# Redesigning a Minibinder Interface on a DUF262 Domain Protein

## The target and the starting design

The target is a DUF262 domain-containing protein from Moraxellaceae, and the sequence shown may be one domain of it. Every structure and binding effect described here is computed; none has been measured, so whether any of these designs really binds is unknown.

Target sequence: MNTTLMIEPMNIQQLLEKNFFIPAYQRGYRWNPQQIKDFLNDINQFEPKINDKGEKSWYCLQPLVLKPMDRDSISINGLDIEKTWYEVIDGQQRLTTIFLLIHYINEMWKGKSKYKEFTLKYQTRQSSSDFLNNLEIDINNASISEQNIDFFFISNAYQTIHEWAEGLESLGQLNSAELESKFVHYTKVIWYETDSDSVEVFTRLNVGKIPLTNRPLS

Starting binder sequence: SLPILSVEEIKELIREGKIEEAIDYSRVRFKDYPEQVKKLVEILRQLAPRFVKRVFEIGVELLGIAQQ

Backbone model:
């Protein structure tokens, strides 16, 4: 009964210092180009508004459900025991897409690394974790992405971000600085933090729920 | 003052599209809970109506698991 539940709206910038672990019972990354475009268009079309109290509105992404990992869980999974880690119970597809967009934004800044990129580690897909962490190198070797189905979807998603942004810029229909601001500062996830059993939480959230789309990605 | 509704009664209000009522009853339902849990109601008030159902359902599922 002493379990703690924390609920917090967090903007994307607040995620950048965090370390995430995706357990084996979750699928690899599977968003297709249309899902990426929908994600990008939703953010690009959002216009923050100031209310009577001077507070700016924000764009809500679907929630993230996370569990702080205890020391034993960190150690058993070969993770850096000097860091705080969160097991991702729900929202791993969105979280990976957020990572890719942050990486793209960092590339747009010629000085590189304007934003720290959060750590994202897959339990049974170590090559997917390595691919995400070395994305610039792996993009230059597109054939490598076809050696792993995760690589294919991640590489394709990142290429879709590039094509989307470049296409709209060539038409004068994208303000990159405005997109960056809206995404990093005025886009939030609803951060649910629980210390309950991960498999029980995952099962309860997925068995009785109707997907928001025709796909199991929301 | 409003009566205390069950979680299921509040979910029904949401299904019926009575979002403002569901938020008002949620405030009463969770008034004696820790501040972290009462943030659920504050968040619901800030959301476009189409997001209220999923955010509320996740919150109460996690709370139900934590209390058992």
């Amino acid at each position: 009964m002493n379990t703690t539940l924390m609920i917090e709206p967090m903007n994307i910038q607040q995620l950048l210092e965090k370390n995430f672990f995706i357990p084996a019972y979750q699928r690899g990354y599977r968003w297709n180009p249309q899902q990426i475009k929908d994600f990008l268009n939703d953010i690009n079309q959002f216009e923050p508004k100031i209310n009577d109290k001077g507070e700016k509105s924000w764009y809500c992404l679907q929630p993230l459900v996370l569990k702080p990992m205890d020391r034993d869980s960190i150690s058993i999974n070969g993770l850096d025991i000097e860091k705080t880690w969160y097991e991702v119970i729900d929202g791993q597809q969105r979280l990976t897409t957020i990572f890719l967009l942050i990486h793209y934004i960092n590339e747009m800044w010629k000085g590189k690394s304007k934003y720290k990129e959060f750590t994202l580690k897959y339990q049974t897909r170590q090559s997917s974790s390595d691919f995400l962490n070395n994305l610039e190198i792996d993009i230059n070797n597109a054939s490598i992405s076809e050696q792993n189905i995760d690589f294919f979807f991640i590489s394709n998603a990142y290429q879709t971000i590039h094509e989307w942004a470049e296409g709209l810029e060539s038409l004068g229909q994208l303000n990159s600085a405005e997109l960056e601001s809206k995404f990093v500062h005025y886009t939030k996830v609803i951060w649910y933090e629980t210390d309950s059993d991960s498999v029980e939480v995952f099962t309860r959230l997925n068995v009785g729920k109707i997907p928001l789309t025709n796909r199991p990605l929301s | 003052s409003l009566p205390i509704l069950s979680v299921e009664e509040i979910k029904e209000l949401i299904r019926e599209g009575k979002i403002e009522e569901a938020i008002d009853y949620s405030r009463v339902r969770f008034k004696d809970y820790p501040e972290q849990v009462k943030k659920l109601v504050e968040i619901l008030r800030q959301l476009a109506p189409r997001f209220v159902k999923r955010v509320f359902e996740i919150g109460v599922e996690l709370l139900g698991i934590a209390q058992q």

The binder is a 68-residue helical minibinder that meets the target mainly through its third and fourth helices. In helix 3, binder Lys39 forms a salt bridge with target Glu8, Leu40 lies against target Ile7, and Ile43 sits among target Ile7, Pro9 and Ile190. Nearby, binder Gln46 and Leu47 cover target Trp58.

Helix 4 supplies the larger share. At its center, binder Leu62 nestles among target Leu5, Val65, Tyr192, Thr194 and Val201. Its neighbor Glu61 pairs with target Arg204, while Ile58, Leu63 and Ile65 add greasy contacts. Binder Arg54 is less comfortably placed, close to the like-charged target Lys209. This is the first parent sequence, and each candidate below is compared with the parent sequence of its moment.

## Leu62 to Gly with Ile65 to Pro

The Leu62 to Gly, Ile65 to Pro variant is likely to bind the target far less avidly than the parent sequence. In the parent, Leu62 fills the greasy site described above, and Ile65 touches target Val201 and Arg204. The model cannot place either new residue reliably. A plausible reason is that glycine has no side chain with which to fill the site. The parent sequence stays as it is.

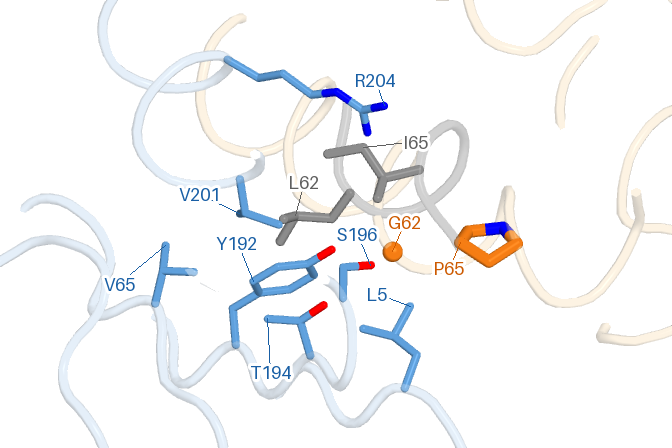
Leu62 to Gly and Ile65 to Pro near target Leu5, Val65, Tyr192, Val201 and Arg204, with the old side chains gray, the new ones orange and the target's residues blue. Each close-up shows one of several predicted models, with close polar atoms joined by dashes; the description keeps to bonds found in a majority of the models.

## Arg54 to Met with Leu62 to Asn

Arg54 to Met together with Leu62 to Asn is predicted to be a large loss for binding. Methionine removes the positive charge near target Lys209, but asparagine puts a polar group where Leu62 met target Leu5, Val65 and Tyr192. That polarity probably suits the greasy surroundings poorly, although the pair was not separated and neither new residue has a dependable modeled position. The parent sequence is kept.

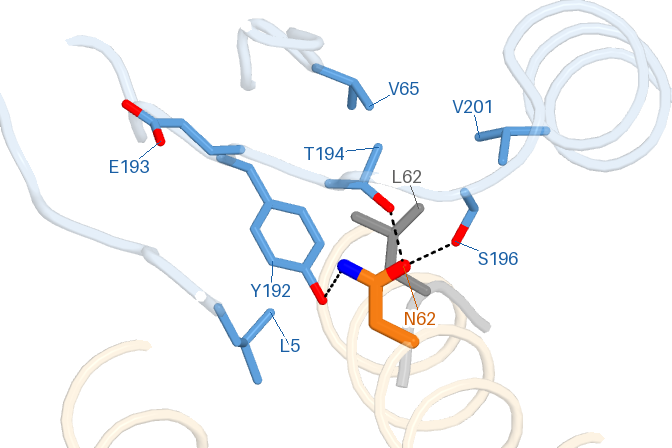
Leu62 to Asn near target Leu5, Val65, Tyr192, Thr194 and Val201.

## Ile43 to Arg with Glu61 to Arg

The modeled complex suggests that Ile43 to Arg with Glu61 to Arg, versus the parent sequence, greatly loosens binding to the target. Ile43 touches target Ile7, Pro9 and Ile190, while Glu61 forms a salt bridge with target Arg204 and rests on Leu205. Neither arginine is placed with confidence. At position 61 the replacement turns an attraction to Arg204 into a likely repulsion. The parent sequence does not change.

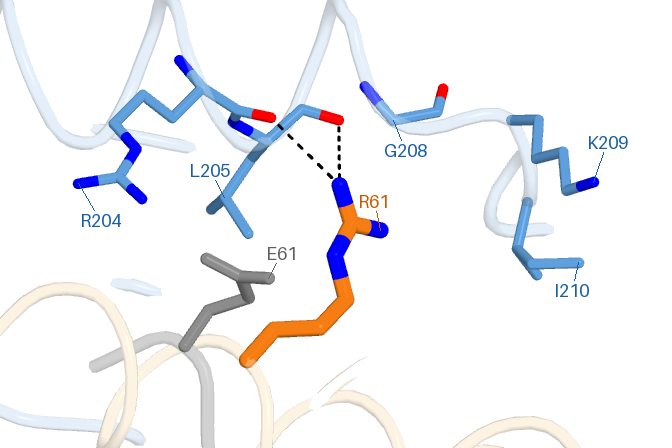
Glu61 to Arg near target Arg204, Leu205, Gly208 and Lys209.

## Leu62 to Glu with Ala66 to Phe

The Leu62 to Glu, Ala66 to Phe variant is likely to bind the target far less avidly than the parent sequence. Leu62 again gives up its contacts with target Leu5, Val65, Tyr192, Thr194 and Val201. Ala66, near the end of helix 4, makes only slight contact with target Thr3 and Ser196. The poses of both new residues are uncertain. A charged side chain is probably costly in the greasy site, though phenylalanine may contribute to the loss. Neither replacement is carried forward.

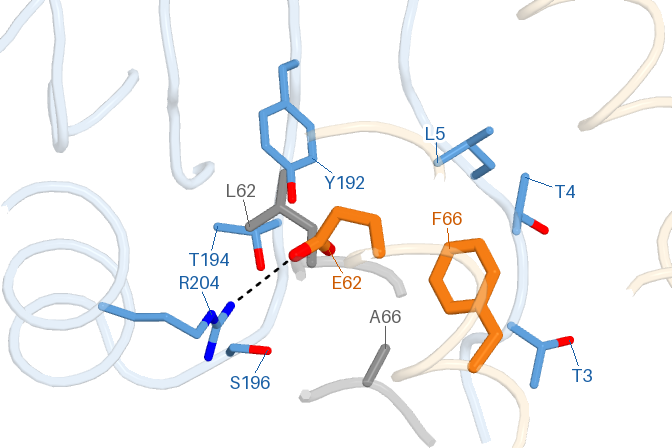
Leu62 to Glu and Ala66 to Phe near target Thr3, Leu5, Tyr192, Thr194 and Ser196.

## Ile43 to His with Gln46 to His

Ile43 to His together with Gln46 to His is predicted to be a large loss for binding. Ile43 contacts target Ile7, Pro9 and Ile190; Gln46, one helical turn on, contacts target Trp58. The model settles on no trustworthy position for either histidine. Histidine is more polar than isoleucine, which may weaken the match at position 43, but the share due to position 46 remains unknown. The parent sequence stands.

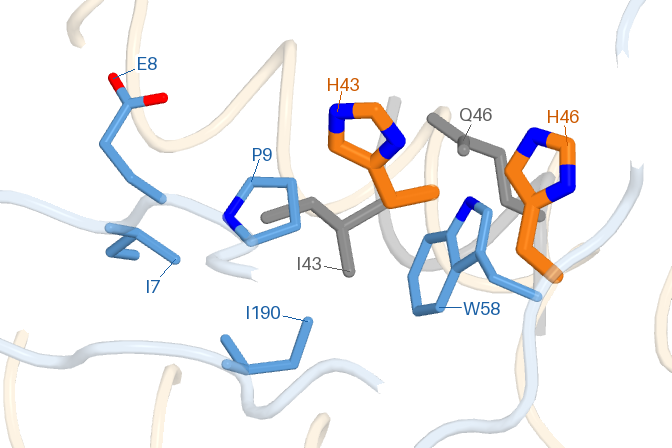
Ile43 to His and Gln46 to His near target Ile7, Pro9, Trp58 and Ile190.

## Arg54 to Tyr with Gly59 to Met

The modeled complex suggests that Arg54 to Tyr with Gly59 to Met, versus the parent sequence, greatly loosens binding to the target. Here the binder adopts a different pose. Tyr54 leaves the neighborhood of target Lys209 and meets Cys60, Gln62 and Leu212, whereas Met59 has no lasting contact, and Gly59 had only slight ones with target Leu5 and Tyr192. Methionine's added bulk may disturb the original fit. The parent sequence is retained.

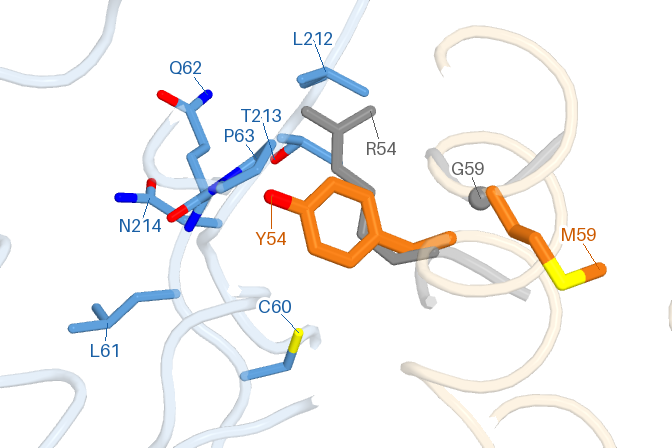
Arg54 to Tyr and Gly59 to Met near target Cys60, Gln62, Pro63 and Leu212, with the old binder laid onto the new pose.

## Leu63 to Glu with Ile65 to Thr

The Leu63 to Glu, Ile65 to Thr variant is likely to bind the target far less avidly than the parent sequence. Leu63 rests on target Leu5, a contact that Glu63 does not keep. Ile65 lies against target Val201 and Arg204, which Thr65 only grazes. Binder Leu40 gains target Tyr192, evidently too little to compensate. Both new side chains are more polar, a likely handicap beside greasy target residues. The parent sequence is unchanged.

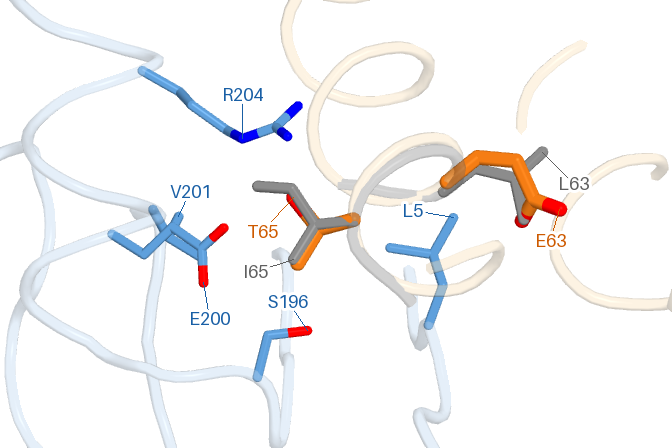
Leu63 to Glu and Ile65 to Thr near target Leu5, Ser196, Val201 and Arg204.

## Gln36 to Glu with Leu62 to Arg

Gln36 to Glu together with Leu62 to Arg is predicted to be a large loss for binding. Gln36 lies at the edge of helix 3 and only lightly meets target Leu5, Met6 and Ile7, while Leu62 occupies the central greasy site. Neither replacement can be located with confidence. The positive charge at position 62 is a probable burden, although the new charge at position 36 cannot be cleared of blame. Both are set aside.

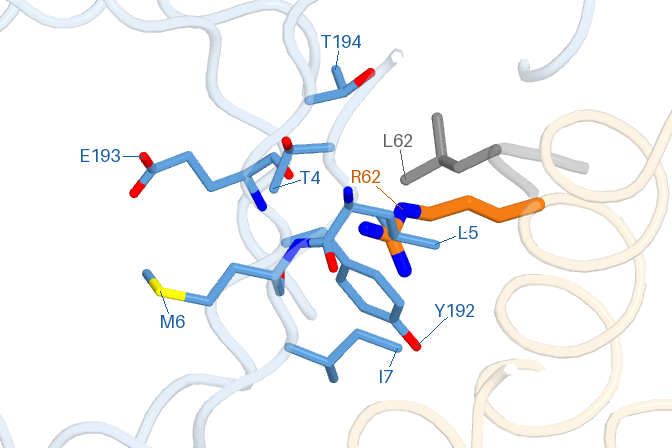
Leu62 to Arg near target Leu5, Ile7, Tyr192 and Thr194, with the variant laid onto the earlier design's pose.

## Leu62 to Tyr with Ala66 to Phe

The modeled complex suggests that Leu62 to Tyr with Ala66 to Phe, versus the parent sequence, loosens binding to the target. The binder shifts, and Tyr62 now meets target Arg204 and Leu205 instead of the residues Leu62 covered. Phe66 finds no stable partner. Binder Val55 and Leu63 gain target Tyr192, and Leu63 also reaches Thr194. Tyrosine is probably too large to take leucine's place. The parent sequence remains.

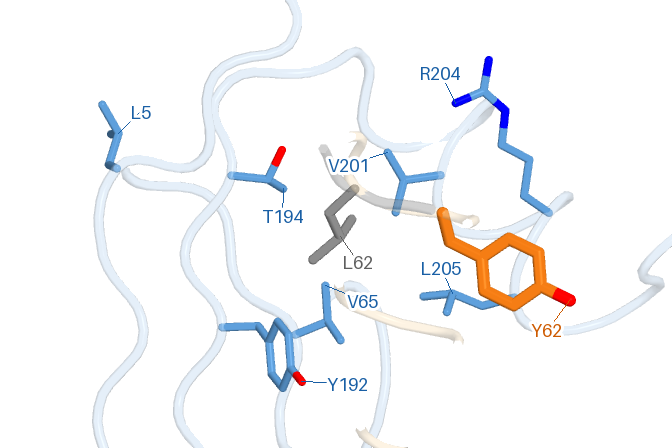
Leu62 to Tyr near target Leu5, Val65, Tyr192, Arg204 and Leu205.

## Gln36 to Trp with Glu61 to Trp

The Gln36 to Trp, Glu61 to Trp variant is likely to bind the target far less avidly than the parent sequence. Glu61 provides a salt bridge to target Arg204 as well as contact with Leu205; Gln36 has only light contacts with target Leu5, Met6 and Ile7. The model is unsure of both tryptophans. Tryptophan carries no charge to pair with Arg204, which may explain part of the loss. Neither replacement is adopted.

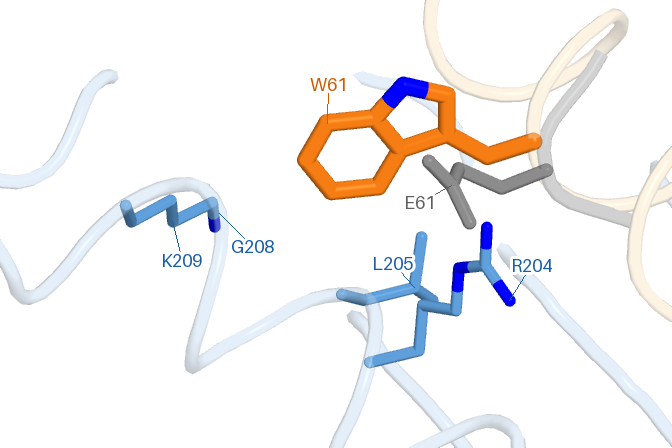
Glu61 to Trp near target Arg204, Leu205, Gly208 and Lys209.

## Val37 to Ile with Leu40 to Arg

Val37 to Ile together with Leu40 to Arg is predicted to be a large loss for binding. Val37 has no stable contact with the target, whereas Leu40 rests on target Ile7. Neither new side chain has a well-defined place in the model. Arginine's charge is probably a poor exchange for leucine beside Ile7, though the two replacements were not tested apart. The parent sequence holds.

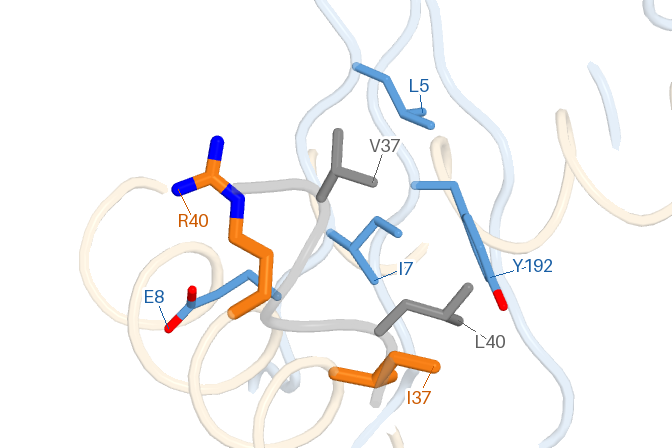
Val37 to Ile and Leu40 to Arg near target Leu5, Ile7, Glu8 and Tyr192, with the variant laid onto the earlier design's pose.

## Leu40 to Tyr with Phe56 to Arg

The modeled complex suggests that Leu40 to Tyr with Phe56 to Arg, versus the parent sequence, greatly loosens binding to the target. Leu40 lies against target Ile7; Phe56, in helix 4, has no stable target contact. The positions of both replacements are unreliable. Tyrosine may be too bulky for leucine's place, but the exchange of phenylalanine for a charged residue could matter just as much. The parent sequence is still the starting design.

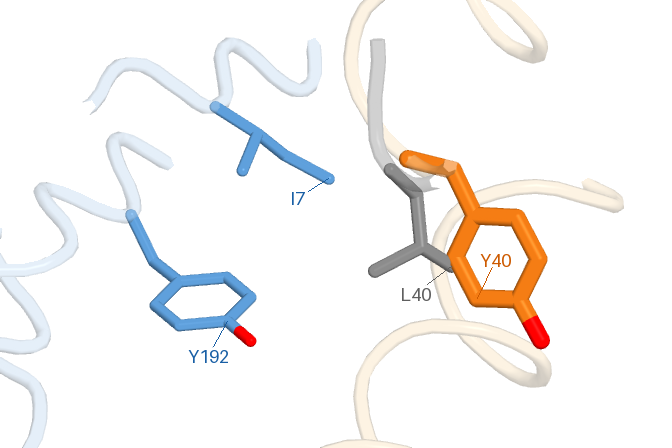
Leu40 to Tyr near target Ile7 and Tyr192, with the variant laid onto the earlier design's pose.

## Gln46 to His with Ala48 to Pro

The Gln46 to His, Ala48 to Pro variant is likely to bind the target far more avidly than the parent sequence. The contacts do not explain so large a change. His46 loses Gln46's contact with target Trp58, and position 48, in the loop between helices 3 and 4, has no stable target contact before or after. The one recorded gain is binder Lys39 meeting target Ile7. Both replacements are carried forward into a new parent sequence.

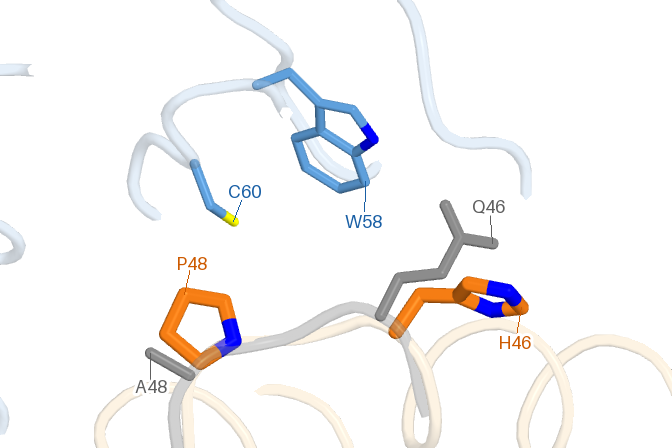
Gln46 to His and Ala48 to Pro near target Trp58 and Cys60.

## Arg54 to Glu with Val55 to Ser

Arg54 to Glu together with Val55 to Ser is predicted to be a gain for binding. In the current parent, Arg54 pairs with target Asp90 but sits near the like-charged Lys209. Glu54 loses that pairing and lies near Asp90's matching charge, yet it hydrogen-bonds to target Gln62 and touches Leu212. Ser55 exchanges target Ile190 for Pro63, while its backbone keeps the hydrogen bond to Tyr192.

Elsewhere, binder His46 now meets target Trp58, although Leu47 leaves it. Relief from Lys209 may help, but the contacts are mixed. Both replacements join the parent sequence.

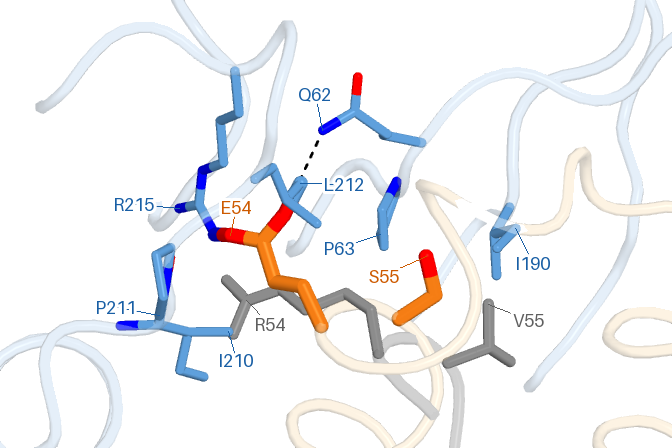
Arg54 to Glu and Val55 to Ser near target Gln62, Pro63, Ile190 and Leu212.

## Glu61 to Met with Leu63 to Val

The modeled complex suggests that Glu61 to Met with Leu63 to Val, versus the parent sequence, greatly loosens binding to the target. Met61 still touches target Arg204 and Leu205, and Val63 still touches Leu5. What disappears is the salt bridge between Glu61 and Arg204, a likely reason for the loss. New contacts from binder Arg50 to target Tyr59, by a hydrogen bond, and from Ala66 to Thr3 do not make up for it. The parent sequence is unaltered.

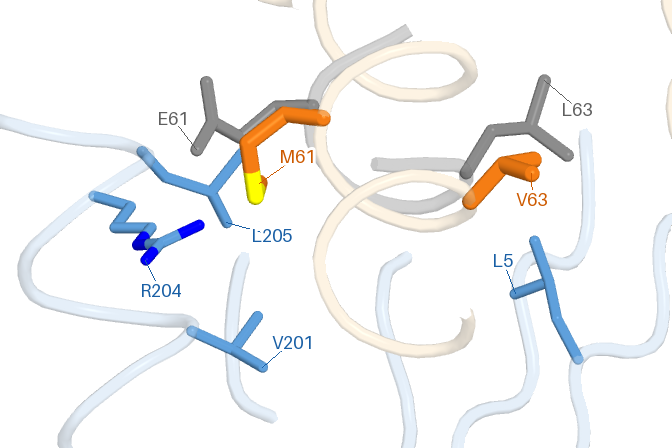
Glu61 to Met and Leu63 to Val near target Leu5, Val201, Arg204 and Leu205.

## Lys39 to Met with Phe51 to Gln

The Lys39 to Met, Phe51 to Gln variant is likely to bind the target less avidly than the parent sequence. Met39 keeps contact with target Ile7 but loses the salt bridge to Glu8, which may account for some of the drop. Gln51 gives up Phe51's contact with target Gln62 and only skims Cys60. A new hydrogen bond from binder Tyr33 to the backbone of target Thr3 does not offset these changes. The parent sequence stays in place.

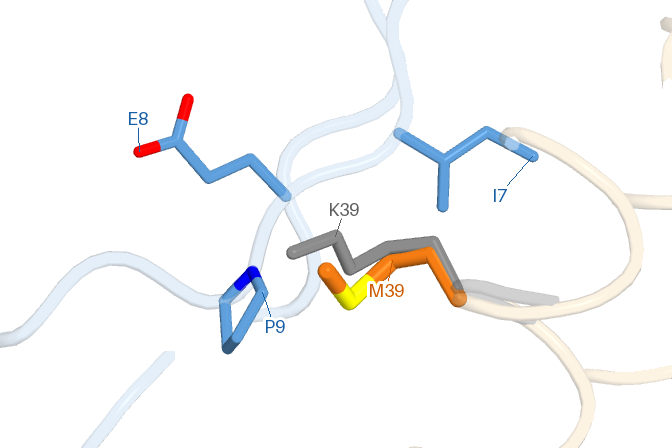
Lys39 to Met near target Ile7, Glu8 and Pro9.

## Ile43 to Ala with Leu47 to Ala

Ile43 to Ala together with Leu47 to Ala is predicted to be a gain for binding. Ala43 keeps target Ile190 but drops Pro9; Ala47 keeps Cys60 but drops Ile190. Meanwhile binder His46 reaches target Ser57 and forms a backbone-to-backbone hydrogen bond with Cys60, and Leu40 trades Tyr192 for Ile7. The smaller side chains may allow a closer fit around His46. Both alanines are carried forward.

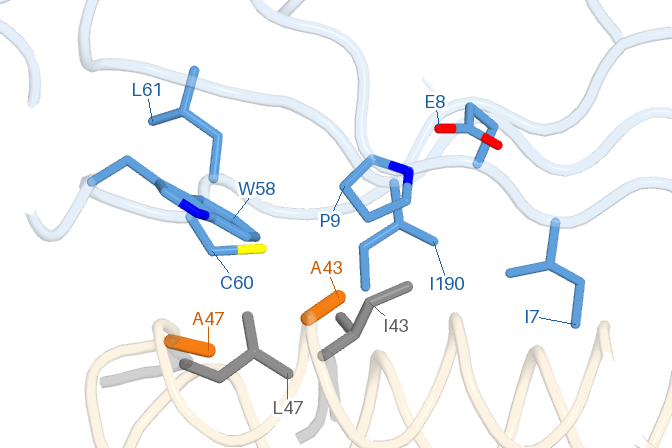
Ile43 to Ala and Leu47 to Ala near target Pro9, Trp58, Cys60 and Ile190.

## Glu42 to Arg with Ala43 to Phe

The modeled complex suggests that Glu42 to Arg with Ala43 to Phe, versus the parent sequence, loosens binding to the target. Phe43 gains contacts with target Pro9, Trp58, Cys60 and Val189 while keeping Ile190. Yet Arg42 loses Glu42's contact with Trp58, and binder His46 loses its hydrogen bonds to Trp58 and Cys60. Phenylalanine's bulk may disturb this neighborhood, so more contact at one position need not mean a better interface. The parent sequence is kept.

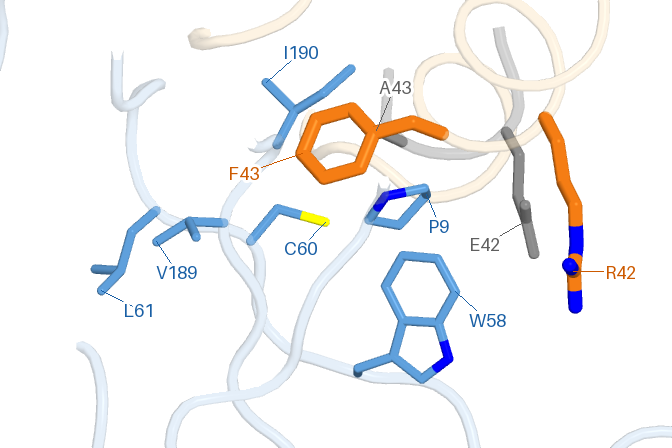
Glu42 to Arg and Ala43 to Phe near target Pro9, Trp58, Cys60, Val189 and Ile190.

## The best design

The best design overall is the candidate that introduced Ala43 and Ala47. It also carries His46, Pro48, Glu54 and Ser55, and it is predicted to bind far more strongly than the starting design.

Final binder sequence: SLPILSVEEIKELIREGKIEEAIDYSRVRFKDYPEQVKKLVEALRHAPPRFVKESFEIGVELLGIAQQ

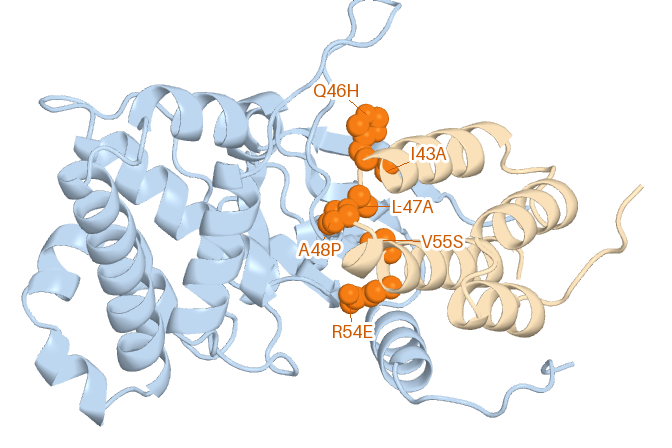
The whole final complex, with the target pale blue, the binder pale orange, and the side chains that differ from the start shown as orange spheres.

## What this target wants from a binder

The predictions favor a greasy center flanked by well-matched charges. Leucine at binder position 62 faces target Leu5, Val65 and Tyr192. Glycine, asparagine, glutamate, arginine and tyrosine there all accompany losses, though always beside a second replacement. Leucines at 40 and 63 and isoleucine at 65 also look worth keeping, with the same caution.

Two charges deserve protection. An acidic residue at 61 suits target Arg204: arginine, tryptophan and methionine all coincide with large losses, and methionine does so while keeping the other contacts. A basic residue at 39 suits target Glu8, although its one test also altered Phe51.

Around target Trp58 and Cys60, the predictions favor small alanines at 43 and 47, with histidine at 46 and proline at 48. Histidine at 46 appears in both a losing and a winning pair, so its value seems to depend on its surroundings. Glutamate at 54 with serine at 55 is favored as a pair; their separate effects are unknown.

The pattern to avoid is a polar or charged side chain in the greasy center, a lost or reversed charge opposite Arg204 or Glu8, and added bulk at 43 that disturbs His46.